Designing a minibinder against a flowering-plant glutathione S-transferase

Target, glutathione S-transferase from Mesangiospermae: MADEVALLDFWPSPFGMRLRIALAEKAPLLPSDPYHRAQARFWADFVDKKVYELGRKIRTEKGEAKEAAKEFIESLKLLEEQLGDKAYFGGDKLGFVDVALIPFYSWFKAYETFGNLNIDTQCPKFIAWAKRCLLKESISKSIPDRDKVYEFYVEIRRKLGIE

Starting binder: MSDFKETKLKPVDLELVKKLARLFKIYSHFLEFSDGKPVVLSSDRPLSPEEIKEIVEEYLGSPVELEISRDEDGFIFVKVREKN

Predicted starting complex, target first:
């Protein structure tokens, strides 16, 4: 009988993707050290307040898309600086910040299209990091192709009449 | 259900879902249908009772009534009854 539970989440939602990734990893994501735990929480909050919010503005707000796009790129560059020479934000392994951030890569085609951006050229270390993450099965099985998210979003705009 | 992805979990994963929801600030709603099947509905923002009803009706393919409360851990708990 009910030997299983169904998880329902909105398939292009970056937050649902975080949950799917973390469930596939099943490993501790936060460091035990209080200082590094606080840093991980700070940067995950930065992702929510900057990457998520600016990405939303880029794809939804015509009059503010250009300014939001500039701030979006600067936010990614700050994340590149925080990444430094590490393979992941968690160091040698995926950590909390990596899981919080990687889902937004799936939205990059939408962001580039509506924000008139080229993230590959403007943030090459970020792109290298994203491609490293995608080599992990927990990531590649949990986030959709950028083209599919873009096609979904274009169709949503058409249905709502906000072309 | 074209916009919602269904993922199969085991009952032991429910506590992990609660832990992850708090860590990532994900809103999770714990649904119980009349057949006892547990379903977790997760979203990036609070859902109104009407939004939950619409999602559940689409998932089941039939009209429903909801009884919304909180469980002992403080998560939103929803009993789902089909209208007939």
């Amino acid at each position: 009988m009910a030997d299983e539970v169904a998880l329902l989440d909105f398939w292009p939602s970056p937050f649902g993707m975080r949950l799917r990734i973390a469930l596939a990893e099943k490993a501790p994501l936060l460091p035990s050290d209080p200082y590094h735990r606080a840093q991980a929480r700070f940067w995950a909050d930065f992702v929510d307040k900057k990457v998520y919010e600016l990405g939303r503005k880029i794809r939804t707000e015509k009059g503010e898309a250009k300014e939001a796009a500039k701030e979006f790129i600067e936010s990614l560059k700050l994340l590149e600086e925080q990444l430094g020479d590490k393979a992941y934000f968690g160091g040698d392994k995926l950590g909390f910040v990596d899981v919080a951030l990687i889902p937004f890569y799936s939205w990059f085609k939408a962001y580039e299209t509506f924000g008139n951006l080229n993230i590959d050229t403007q943030c090459p270390k970020f792109i290298a990091w994203a491609k490293r993450c995608l080599l992990k099965e927990s990531i590649s099985k949990s986030i959709p192709d950028r083209d599919k998210v873009y096609e979904f979003y274009v169709e949503i705009r058409r249905k709502l009449g906000i072309e | 259900m074209s916009d919602f992805k269904e993922t199969k979990l085991k009952p032991v994963d429910l506590e992990l879902v609660k832990k992850l929801a708090r860590l990532f600030k994900i809103y999770s709603h714990f649904l119980e249908f009349s057949d006892g099947k547990p379903v977790v509905l997760s979203s990036d923002r609070p859902l109104s009772p009407e939004e939950i009803k619409e999602i559940v009706e689409e998932y089941l393919g039939s009209p429903v009534e909801l009884e919304i409360s909180r469980d002992e851990d403080g998560f939103i708990f929803v009993k789902v009854r089909e209208k007939n």

Nothing here was measured: all structures and effects on binding are computed predictions.

1. What does K5Q + D44E do to the starting binder? Binder K5 makes a backbone hydrogen bond with target D9 and lies against W11 and R20, while binder D44 touches target F15. Prediction: The candidate scores above the start and becomes the working design. Q5 keeps the lysine's contacts, and E44 adds hydrogen bonds to target S13 and Y52. Glutamate's longer reach may help, as may removing a positive charge beside target R20.

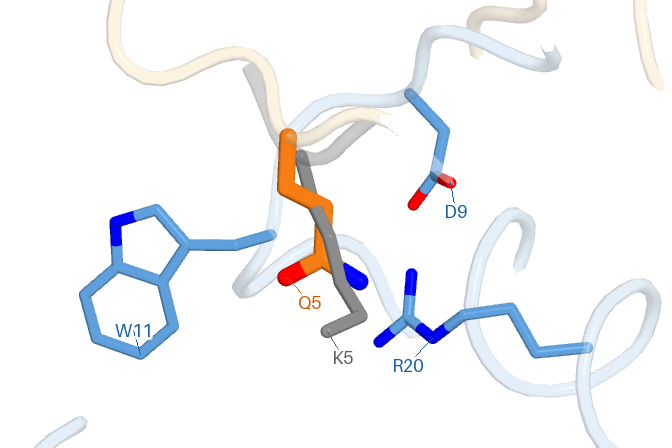
K5Q near target D9, W11 and R20, with the old side chain gray, the new one orange and target residues blue. The close-ups each come from a single predicted structure, whose polar contacts are dashed; only those that persist from model to model count as bonds in the text.

2. How does L9W + L41W fare? Binder L9, in a loop, hydrogen-bonds to the backbone of target V5 and nestles among V5, L7 and L23. Binder L41, in the third strand, touches target L8. Prediction: A much weaker binder is expected. W41 also reaches target D9, but W9 keeps only the backbone bond and the L23 contact, and binder D13 loses its salt bridge to target K26. Tryptophan may be too bulky for the leucine's niche.

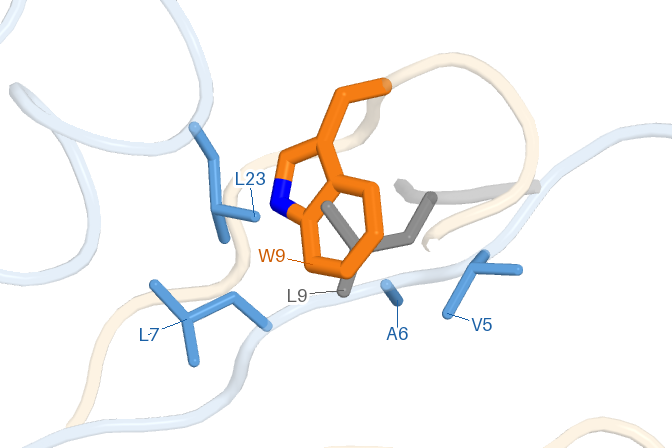
L9W near target V5, A6, L7 and L23.

3. What about V17M + L41Y? Binder V17, in the first helix, meets target L23, and binder L41 rests on target L8. Prediction: This pair scores below the working design. M17 gains target L19 and Y41 gains target D9, but binder F4 loses target D9 and F10, and binder L9 loses target L23. The larger side chains may displace neighboring packing.

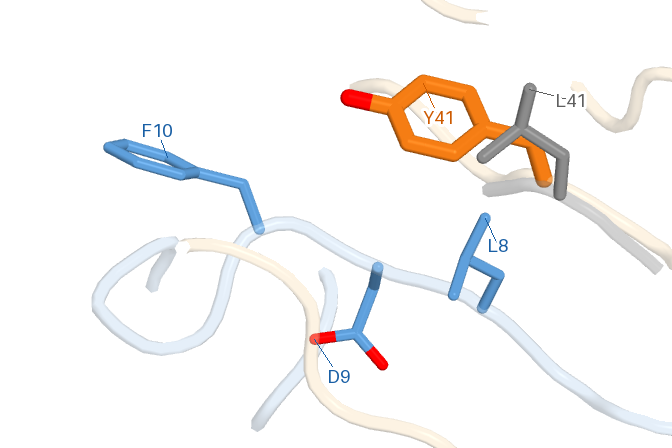
L41Y near target L8, D9 and F10.

4. Does K8Y + I26T change the outlook? Binder K8, in the first strand, lies against target E4, and binder I26, in a loop, covers target F15 and L19. Prediction: The candidate is expected to bind more weakly. Y8 adds target A6, whereas T26 no longer reaches target L19, and binder E44 loses its hydrogen bond to target Y52. Threonine probably covers this hydrophobic patch less well, and losing a positive charge near target E4 could also matter.

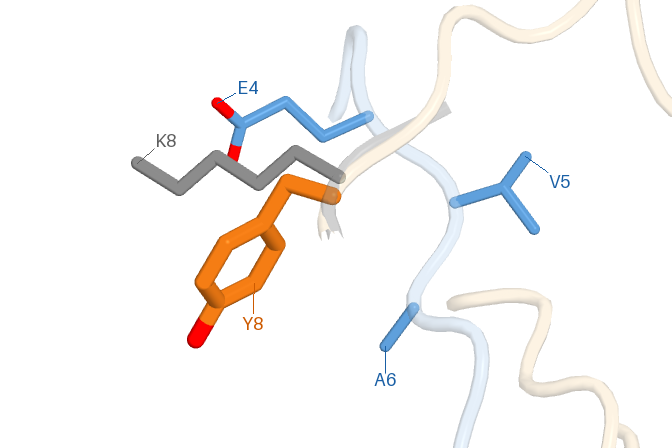
K8Y near target E4, V5 and A6.

5. What follows from K8R + F24L + V39G? Binder K8 touches target E4, and binder V39 touches target A6 and L8. Binder F24, in the first helix, sits among target R18, L29, F96, V99 and A100 and hydrogen-bonds to R18 through backbone. Prediction: It scores about level with the working design, which stays. R8 adds a hydrogen bond to the backbone of target D3, L24 retains only R18 and F96, and G39 merely grazes the target. The new bond might offset the lost packing, or that packing may matter less than it appears.

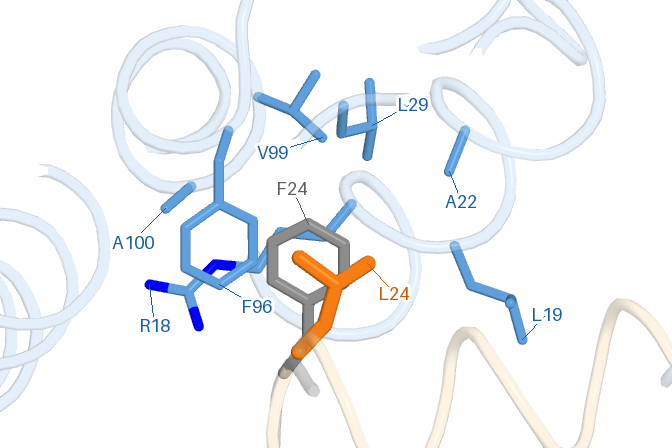
F24L near target R18, L29, F96, V99 and A100.

6. How does E6K + L20R compare? Binder E6, in the first strand, lies across target A6 and L8, and binder L20 presses on the target helix at L19, A22 and L23. Prediction: The candidate scores far below the working design. K6 keeps its neighbors, but R20 loses target L19, and the salt bridges from binder D13 and K25 to target K26 and D45 disappear. A charged group on a hydrophobic face is a likely cause, though the charge reversal at binder position 6 may contribute.

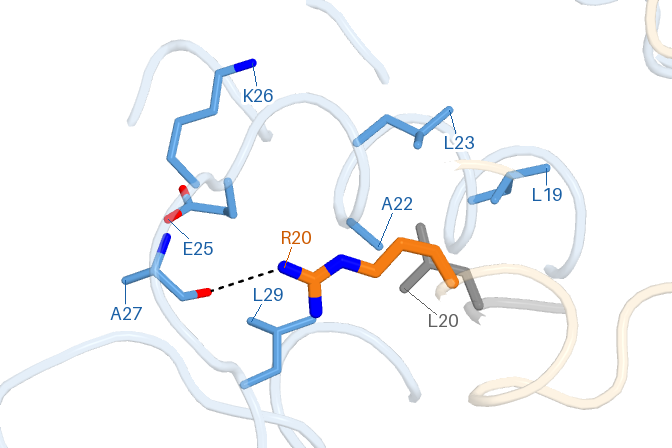
L20R near target L19, A22 and L23.

7. What happens with L14N + V39F? Binder L14, in the first helix, touches target V5, and binder V39, in the third strand, touches target A6 and L8. Prediction: Binding is expected to be much weaker. N14 has no lasting target contact, while F39 keeps the valine's partners. Binder E44 gains a salt bridge to target R59 but loses its bond to S13, and the bridge from binder D13 to target K26 breaks. Lost hydrophobic cover on V5 or crowding by the ring could be responsible.

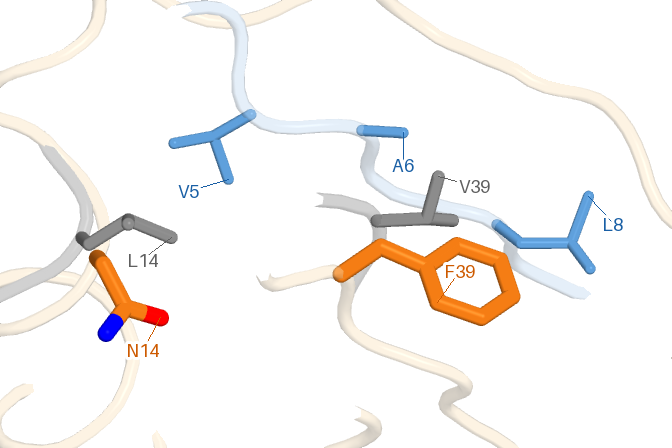
V39F and L14N near target V5, A6 and L8.

8. Where does T7P + Y59L lead? Binder T7 pairs backbone to backbone with target L7, and binder Y59, in the second helix, leans on target L8. Prediction: It scores far below the working design, and no reliable bound arrangement emerges. Proline lacks a backbone NH and fits poorly within a sheet, so it plausibly disrupts the strand pairing. The part played by Y59L is unknown.

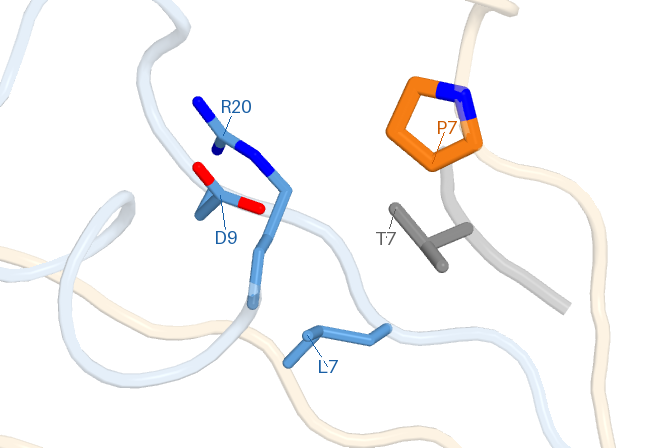
T7P laid onto the earlier design's pose, near target L7, D9 and R20.

9. What is the effect of F4V + V40A? Binder F4, in the first strand, touches target D9 and F10. Binder V40 makes backbone hydrogen bonds with target A6 and L8 and packs against L7. Prediction: The candidate is expected to be a stronger binder, and both mutations enter the working design. V4 touches target L8 and F10, and A40 keeps the backbone bonds without the L7 packing. Binder S43 and L47 now reach target F10, and binder L9 trades target L23 for A6. The smaller side chains may let the binder settle closer around the target strand.

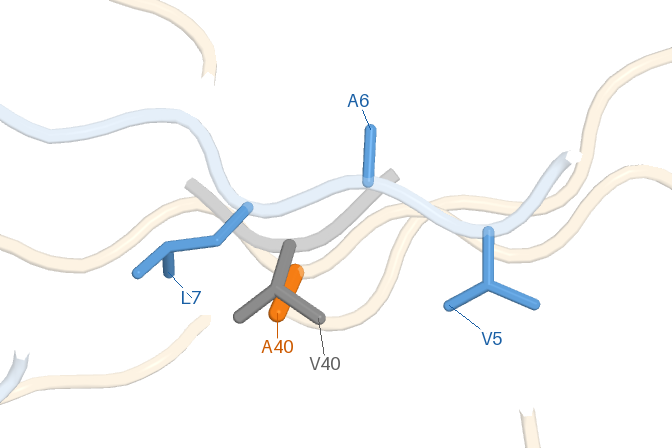
V40A near target V5, A6 and L7.

10. What does V4Y + L66I bring? Binder V4 touches target L8 and F10, while binder L66, in the fourth strand, has no consistent target contact. Prediction: This candidate scores below the working design. Y4 exchanges target L8 for D9, I66 stays off the interface, and binder S43, L47 and I55 all lose target F10. The ring may disturb packing there, or I66 may act through the binder's fold.

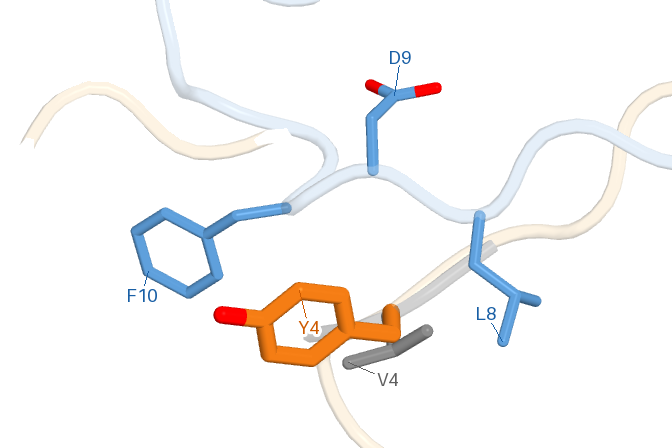
V4Y near target L8, D9 and F10.

11. And V4M + K8F + P11F? Binder V4 rests on target L8 and F10, binder K8 now only brushes target V5, and binder P11, at the start of the first helix, packs against that same valine. Prediction: A far weaker binder is expected, with no dependable placement on the target. Three larger or bulkier side chains may crowd the target strand, but there are no trustworthy contacts to identify the cause.

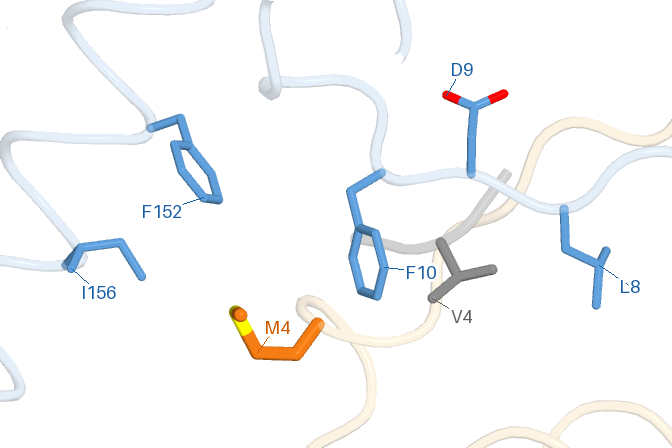
V4M laid onto the earlier design's pose, near target L8, D9, F10, F152 and I156.

12. How does E6L + L9Y turn out? Binder E6 touches target A6 and L8. Binder L9 hydrogen-bonds to the backbone of target V5 and packs against V5, A6 and L7. Prediction: The pair scores far below the working design. L6 keeps its partners, but Y9 shifts to target L7, R20 and L23 and loses the backbone bond. Together with the tryptophan candidate, this suggests that large rings fit poorly at binder position 9, although neither was tried alone.

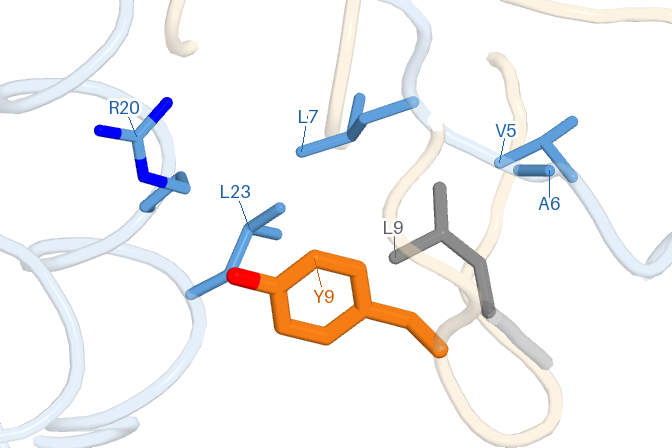
L9Y near target V5, A6, L7, R20 and L23.

13. What comes of K37Y + P38K? In the binder's third strand, K37 skims target E4 and V5, and P38 rests on V5. Prediction: The result is expected to be a much weaker binder. K38 forms a salt bridge with target D3 and a backbone bond with A6, while Y37 only grazes A6. Binder L9 loses both its backbone bond and its packing with target V5, which now pairs with binder V12. This rearrangement may cost more than the new bonds return.

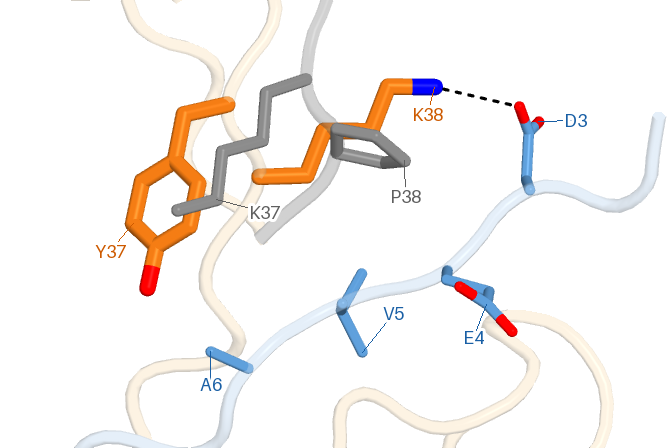
P38K and K37Y near target D3, E4, V5 and A6.

14. What does D13E + L23E + P38I do? Binder D13 forms a salt bridge with target K26, binder L23 touches target F96, and binder P38 touches target V5. Prediction: The candidate scores above the working design and replaces it. E13 has no stable target contact, and E23 touches target L30 and F96. I38 packs against target A2 and makes backbone bonds with E4 and A6, while binder K37 gains a salt bridge to target E4. Isoleucine supplies the NH that proline lacks and suits a strand, so longer pairing may explain the gain, though the three mutations cannot be separated.

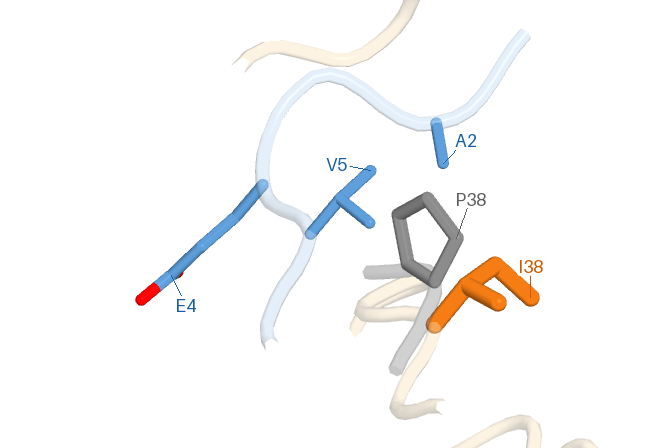
P38I near target A2, E4 and V5.

15. How does V4Y + L16K perform? Binder V4 touches target L8 and F10, and binder L16, in the first helix, touches target L23. Prediction: It scores about the same, so the working design is unchanged. Y4 keeps both partners and adds target D9, K16 still lies against target L23, and binder V39 loses target A6. Tyrosine at position 4 thus seems tolerable in this setting, so its earlier showing may have depended on L66I or the surrounding sequence.

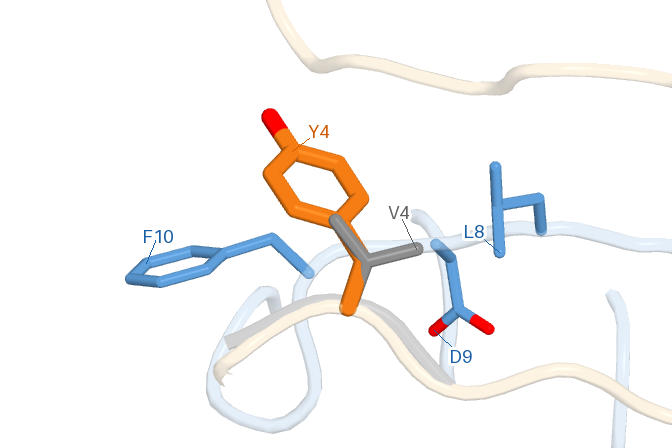
V4Y near target L8, D9 and F10.

The best design overall comes from candidate 14 and carries F4V + K5Q + D13E + L23E + P38I + V40A + D44E. It scores far above the start, with a confidently modelled interface.

Final binder: MSDVQETKLKPVELELVKKLAREFKIYSHFLEFSDGKIVALSSERPLSPEEIKEIVEEYLGSPVELEISRDEDGFIFVKVREKN

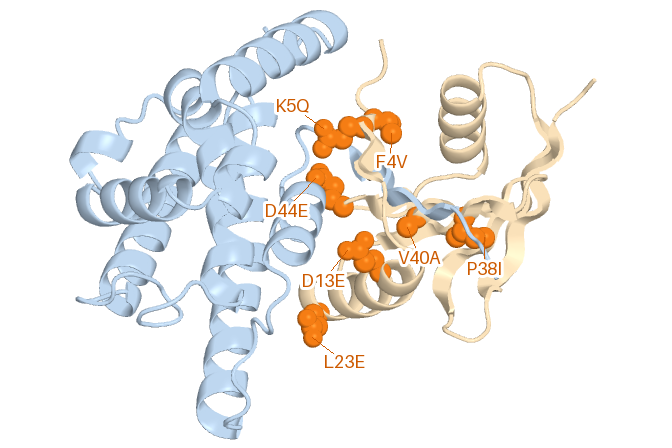
The final complex, with the target pale blue, the binder pale orange and side chains that differ from the start as orange spheres.

The predictions favor a binder that pairs with the target's N-terminal strand from both sides. Binder D3, Q5, T7 and L9 make backbone bonds with target W11, D9, L7 and V5, while binder I38, A40 and S42 bond with target E4, A6 and L8. The favored side chains here are modest in size: valine at binder position 4, leucine at 9 and 41, isoleucine at 38 and alanine at 40.

The predictions also favor hydrophobic binder residues at L14, V17, L20 and I26, covering target V5, L23, L19 and F15. Binder F24 fills the site around target F96, though a candidate with leucine there holds level. Among polar contacts, the best design has binder E44 reaching target S13 and Y52, and binder K25 and K37 pairing with target D45 and E4. The salt bridge to target K26 appears dispensable.

Since every mutation came with others, the cautions are inferences: avoid proline within the paired strands, large rings at binder positions 9 and 41, and polar or charged replacements at 14, 20 and 26. New contacts seem to be worth little when they displace the existing strand pairing and packing.